The target was the nascent polypeptide-associated complex protein from the TACK group.

Target sequence: MRKLSPRQLRRMQARMLGNLGLDLKELGTAEEVVIKLQDKELVLKNPSVVEMRIEGESIYQIIGGELEEREAEHRMEEAYEPSQEDIALVAAQAGVGEEEAKNALIEAEGDLAKAILLLKSKKV

Starting binder sequence: SAHARAYKSLRAAFVLQLNDFFSAGISRVERLGLGDEKHVGKLERFLMRIIMKAKSLIEAFKNKKITEEEFKKAAQALLDHARRGVKNFPNIN

All structures and binding outcomes reported here were computed, and none was measured.

## Variant 1: R11->H

R11, in the binder's first helix, lay against target I54 and E55 and formed salt bridges with E55 and E57. With R11->H, the binder ended up with weaker predicted binding. Histidine kept only the I54 contact, probably because a shorter, mostly neutral side chain could not pair with the two glutamates. The starting design remained the incumbent.

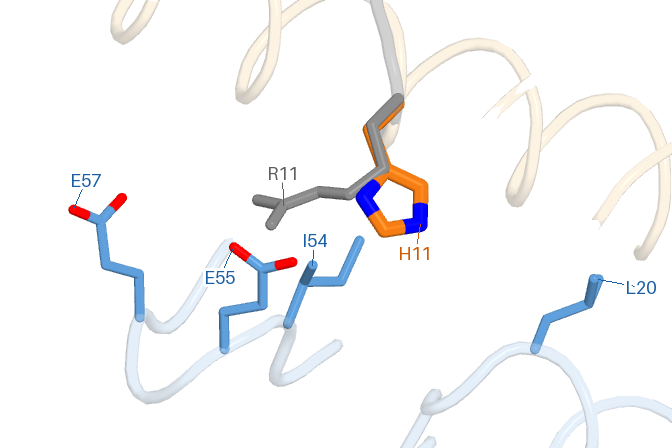
R11->H beside target L20, I54, E55 and E57, with the old side chain gray, the new one orange and target residues blue. Only one of the repeated predictions is pictured each time, with dashes for its possible hydrogen bonds; only those that persist from model to model count as bonds in the text.

## Variant 2: F22->K + D36->Y

Binder F22 rested on Q13, M16 and L17 of the target helix, while D36, in the binder's loop, touched target M1. Against the incumbent, F22->K + D36->Y lost heavily on predicted affinity. The complex could not be modelled reliably, leaving the new contacts unknown. Burying lysine in a largely nonpolar patch was a plausible cause, although the tyrosine may have contributed.

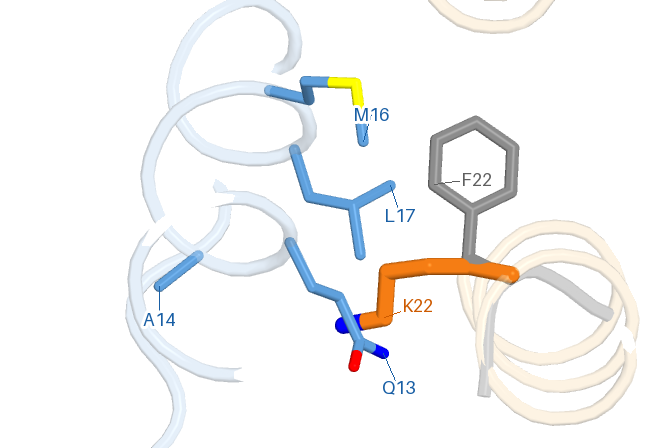
F22->K, overlaid on the incumbent's pose, with target Q13, A14, M16 and L17.

## Variant 3: E44->L

E44, in the binder's second helix, contacted target M12 and M16 and formed a salt bridge with R15. The model output for E44->L indicated impaired binding. Leucine retained only M16, and binder V15, I26 and E30 each lost a contact. The penalty may have reflected this wider loosening as much as the missing charge pair.

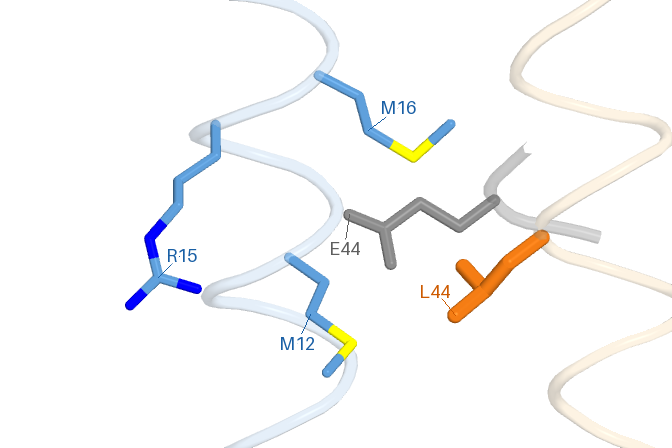
E44->L with target M12, R15 and M16.

## Variant 4: I26->M

I26, in the binder's first helix, sat against target L9, M12 and Q13. After I26->M, computed affinity was roughly maintained. Methionine touched the same residues, suggesting that either nonpolar chain could fill the site. Binder E30 also reached target P6, and binder I51 reached target L17, but the mutation was not carried forward.

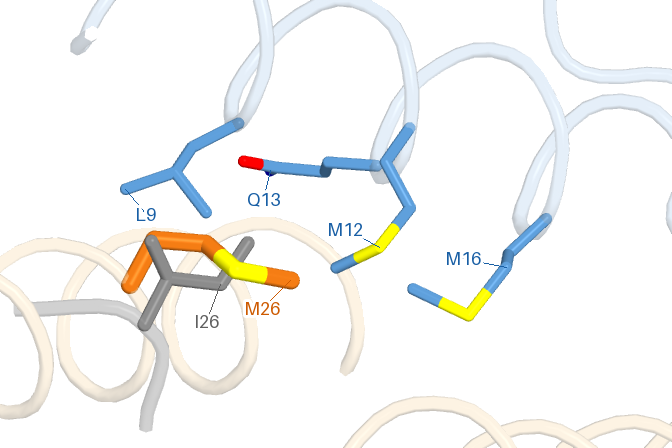
I26->M with target L9, M12, Q13 and M16.

## Variant 5: K55->L

K55, in the binder's second helix, leaned on target L20. When K55->L was set against the incumbent, its predicted binding was inferior. Leucine still touched L20, so the contacts did not explain the loss.

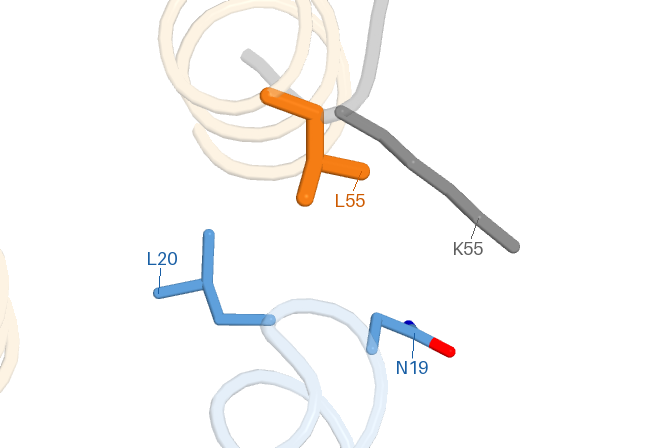
K55->L with target N19 and L20.

## Variant 6: A12->I + F22->M

In the binder's first helix, A12 only grazed target strand residues I54 and I59, whereas F22 covered target Q13, M16 and L17. With A12->I + F22->M, the binder was predicted to bind better, and this variant became the incumbent. I12 engaged target I54, E55 and E57, while M22 kept the phenylalanine's partners. Isoleucine may have filled space left by alanine, but neither mutation was tested alone.

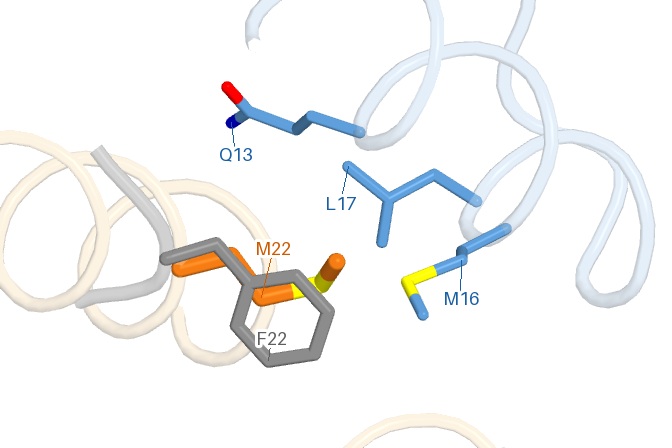
F22->M with target Q13, M16 and L17.

## Variant 7: I51->V

I51, in the binder's second helix, spanned target M16 and L20. Against the incumbent, I51->V roughly tied on modelled affinity and was not retained. The shorter valine kept L20 but lost M16, a contact perhaps made dispensable by the other binder residues around that methionine.

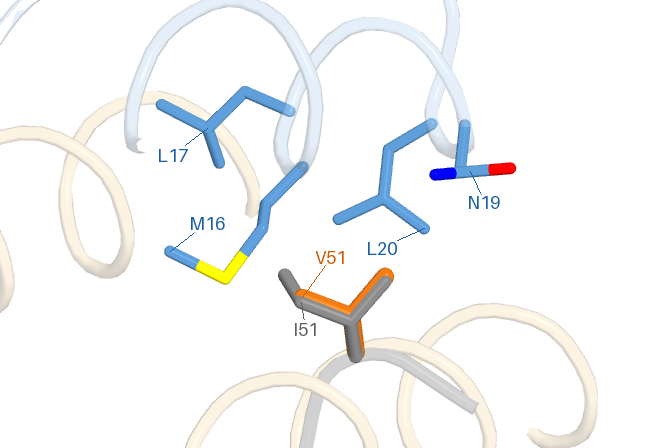
I51->V with target M16, L17, N19 and L20.

## Variant 8: E44->L

E44->L recurred in the binder carrying I12 and M22, where the glutamate still touched target M12 and M16 and paired with R15. The model indicated essentially unaltered binding, and E44 stayed. Leucine gave up the salt bridge, and binder E30 lost target L9, but both methionine contacts survived. Comparison with variant 3 suggested that the charge pair was expendable when most nearby packing held.

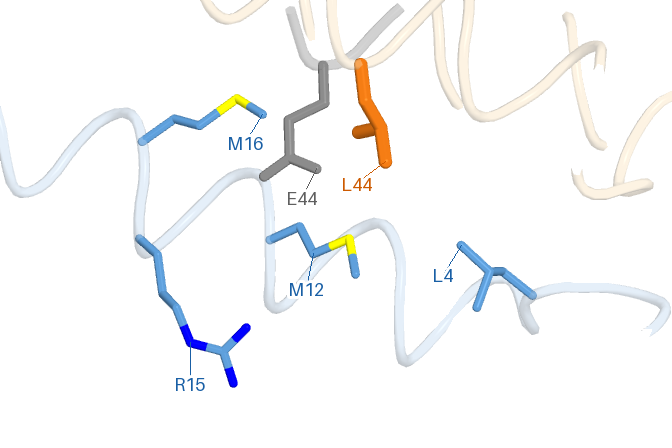
E44->L with target L4, M12, R15 and M16.

## Variant 9: M22->I

Binder M22 occupied the patch formed by target Q13, M16 and L17. Following M22->I, predicted affinity stayed about level, and the incumbent stood. Isoleucine kept all three partners, consistent with a site that accepted several nonpolar shapes. Elsewhere, binder Y7 gained a hydrogen bond to target E55, binder R11 and N19 each lost one, and binder A54 parted from target L20.

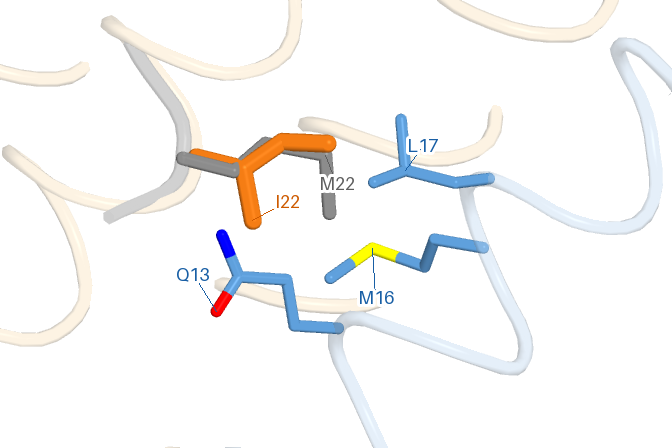
M22->I with target Q13, M16 and L17.

## Variant 10: K38->R + A54->R

In the binder's second helix, K38 touched target M1 and A54 touched target L20. Set against the incumbent, K38->R + A54->R was inferior in computed binding. R38 had no stable partner, while R54 remained on L20. Despite some new packing elsewhere, binder K55 lost target L20, and binder R11 lost its hydrogen bond to that residue's backbone. Crowding around L20 was one possible cause, though the two mutations could not be separated.

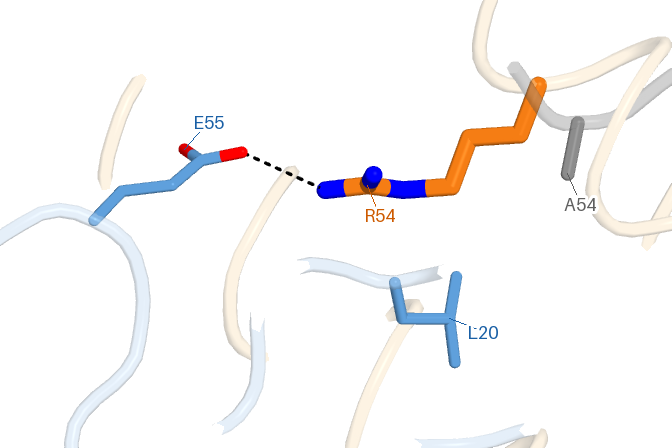
A54->R with target L20 and E55.

## Variant 11: K8->H

K8, in the binder's first helix, lay along target E55 and E57, forming a salt bridge with the latter. With K8->H, the binder ended up binding worse in the model. Histidine touched and hydrogen-bonded to E57 but made no salt bridge, and binder R11, I12 and L16 each lost a contact. As at position 11, this acidic region appeared to prefer a long, positive side chain.

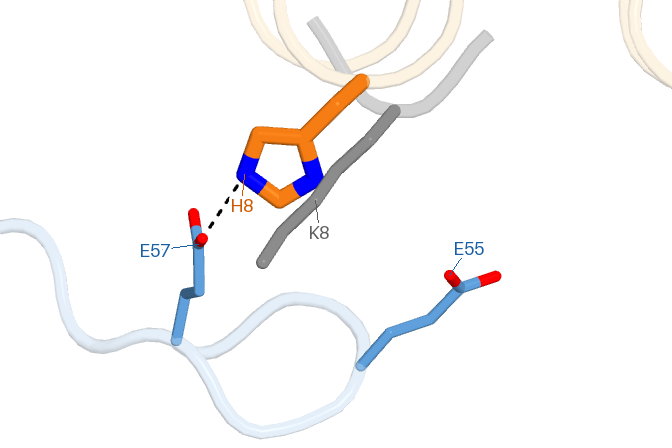
K8->H with target E55 and E57.

## Variant 12: D36->N + L47->K

Binder loop residue D36 contacted target M1, and L47, in the second helix, contacted target M16. Against the incumbent, D36->N + L47->K about tied on predicted affinity, and neither mutation was kept. N36 merely brushed target R2 and K3. K47 still rested on M16, presumably because its hydrocarbon stem could stand in for leucine while the charge stayed exposed.

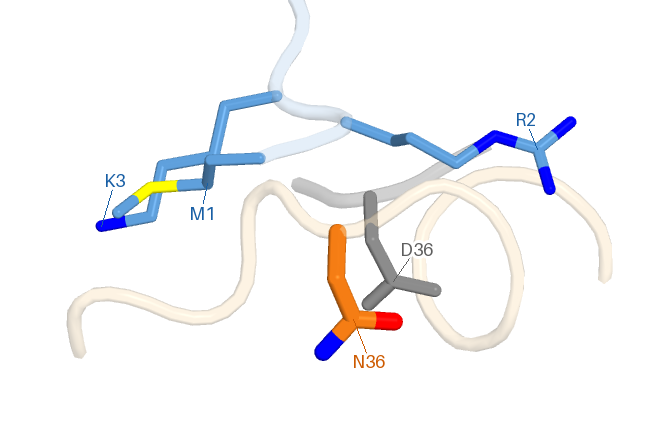
D36->N with target M1, R2 and K3.

## Variant 13: Y7->K

Y7, in the binder's first helix, made only marginal contact with target E55 in the incumbent. The model output for Y7->K showed improved binding, making this variant the new incumbent. K7 had no persistent target contact, but binder K8 gained a hydrogen bond to the E55 backbone. Binder R11 lost its packing against E55 and its hydrogen bond to target L20. The benefit was probably indirect, perhaps arising from extra positive charge near the target's glutamates.

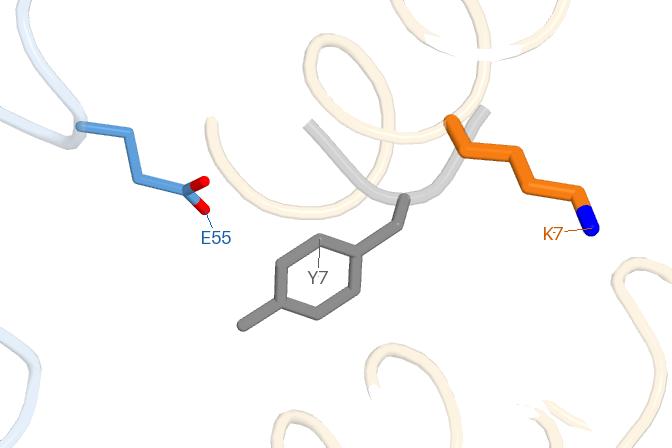
Y7->K with target E55.

## Variant 14: D36->E

Binder D36 still lay against M1 at the target's amino terminus. After D36->E, expected affinity was approximately maintained, and the aspartate stayed. Glutamate only skimmed target R2 and K3, while binder E37 and V40 lost target L4 and M12, respectively. The contact with M1 therefore seemed to contribute little.

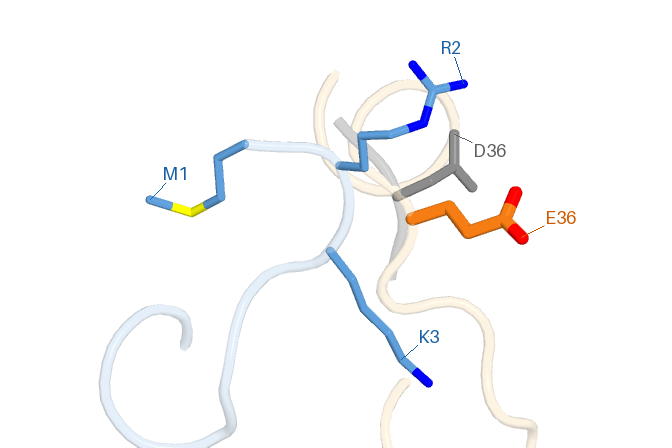
D36->E with target M1, R2 and K3.

## Variant 15: G35->M + D36->E

In the binder's loop, G35 shared a backbone hydrogen bond with target L4, and D36 touched target M1. Compared with the incumbent, G35->M + D36->E was indistinguishable in predicted binding and was not adopted. M35 preserved the hydrogen bond and added packing against target S5, P6 and L9, while E36 met target K3. These gains may have been offset as binder E30 lost target L9 and binder V40 lost target M12.

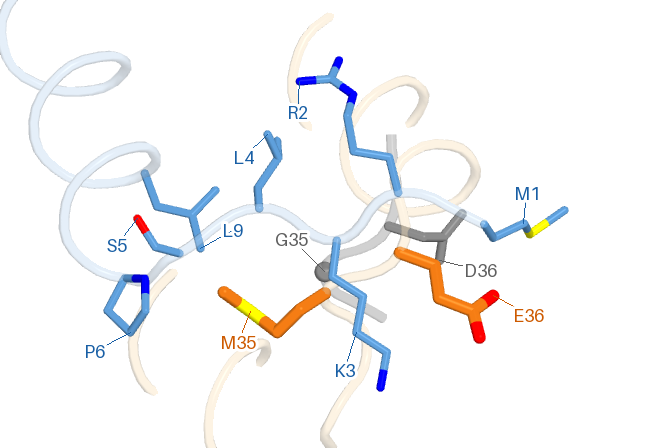
G35->M + D36->E with target M1 through P6 and L9.

## Variant 16: V15->K + K62->I

V15, in the binder's first helix, nestled among target L20, L22 and I54, while K62, in the second, scarcely reached target E55. With V15->K + K62->I, the binder was predicted to bind worse. K15 kept the valine's partners and added a salt bridge to E55 and a hydrogen bond to the L20 backbone, whereas I62 made no lasting contact. Binder N19 lost target L22, and binder A54 and K55 lost target L20. The new polar bonds may not have repaid the cost of placing lysine in a hydrophobic cluster, although I62 could have shared responsibility.

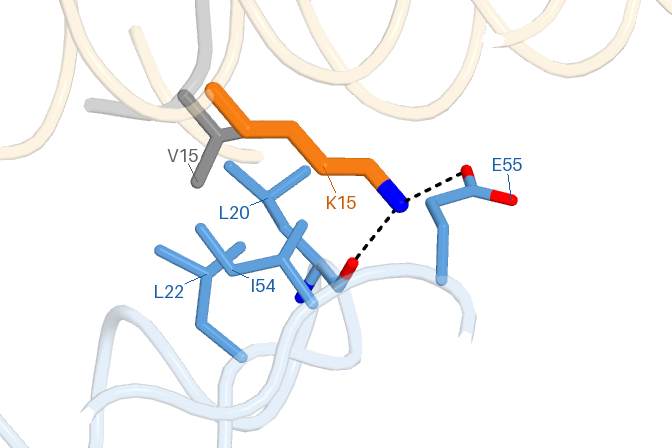
V15->K with target L20, L22, I54 and E55.

## Variant 17: D36->N

D36->N, now on its own, removed the charge from the binder residue touching target M1. Against the incumbent, it effectively tied on computed affinity and was not retained. Asparagine kept M1, although neighbouring binder E37 lost its salt bridge to target R2. A negative charge at position 36 thus appeared unnecessary.

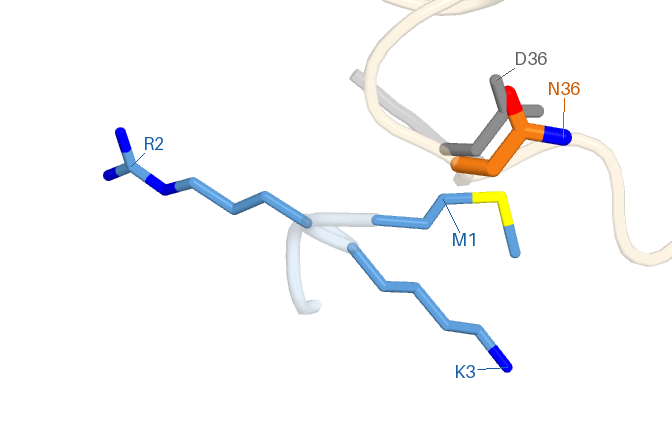
D36->N with target M1, R2 and K3.

## Variant 18: M22->V

Binder M22 lay across Q13, M16 and L17 of the target helix. For M22->V, the model indicated improved binding, and the variant became the incumbent. Valine kept all three partners, while binder N19 lost a backbone hydrogen bond to target Q13 and binder E37 lost its bonds to target R2. The contacts did not account for the gain. Since isoleucine had only matched methionine, valine's smaller size may have mattered more than its branching.

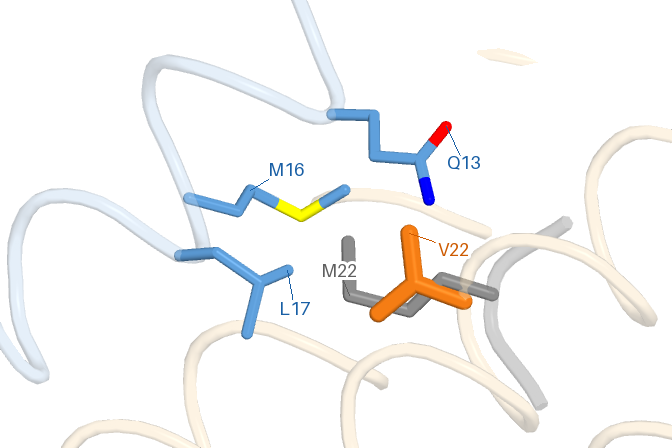
M22->V with target Q13, M16 and L17.

## The resulting design

Variant 18 was the best design overall. It differed from the start by Y7->K + A12->I + F22->V and was predicted to bind far better, with a confidently modelled interface.

Final binder sequence: SAHARAKKSLRIAFVLQLNDFVSAGISRVERLGLGDEKHVGKLERFLMRIIMKAKSLIEAFKNKKITEEEFKKAAQALLDHARRGVKNFPNIN

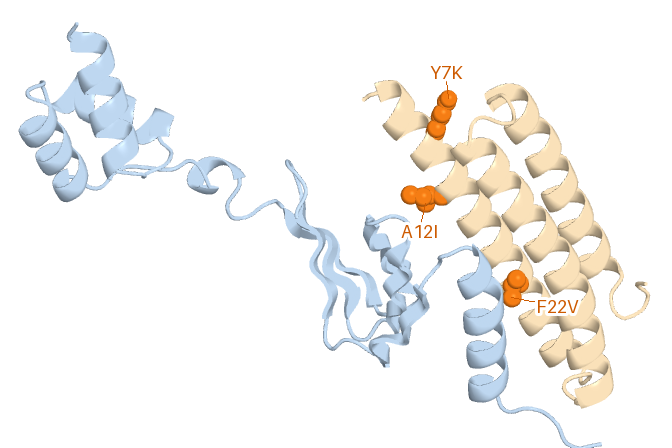
The final complex, with the target pale blue, the binder pale orange and side chains that differ from the start as orange spheres.

Overall, the predictions favored a nonpolar binder face along the target helix from L9 to L20, supplied by binder V22, I26, V40, L47, M48, I51 and A54. Valine was preferred at position 22, while positions 26 and 51 tolerated conservative changes. Binder I12, V15 and L16 extended this face onto the target's strands. Binder N19 and S23 hydrogen-bonded to target Q13, though neither was varied. Near target E55 and E57, the predictions favored long, positive side chains at binder positions 7, 8 and 11.

The predictions argued against histidine at binder positions 8 and 11 and leucine at 55, while leucine at 44 was neutral at best. Lysine at 15 or 22 and arginine at 54 also appeared best avoided, although each was tested only alongside another mutation. Adding contacts from the binder's loop at positions 35 and 36 brought no predicted gain.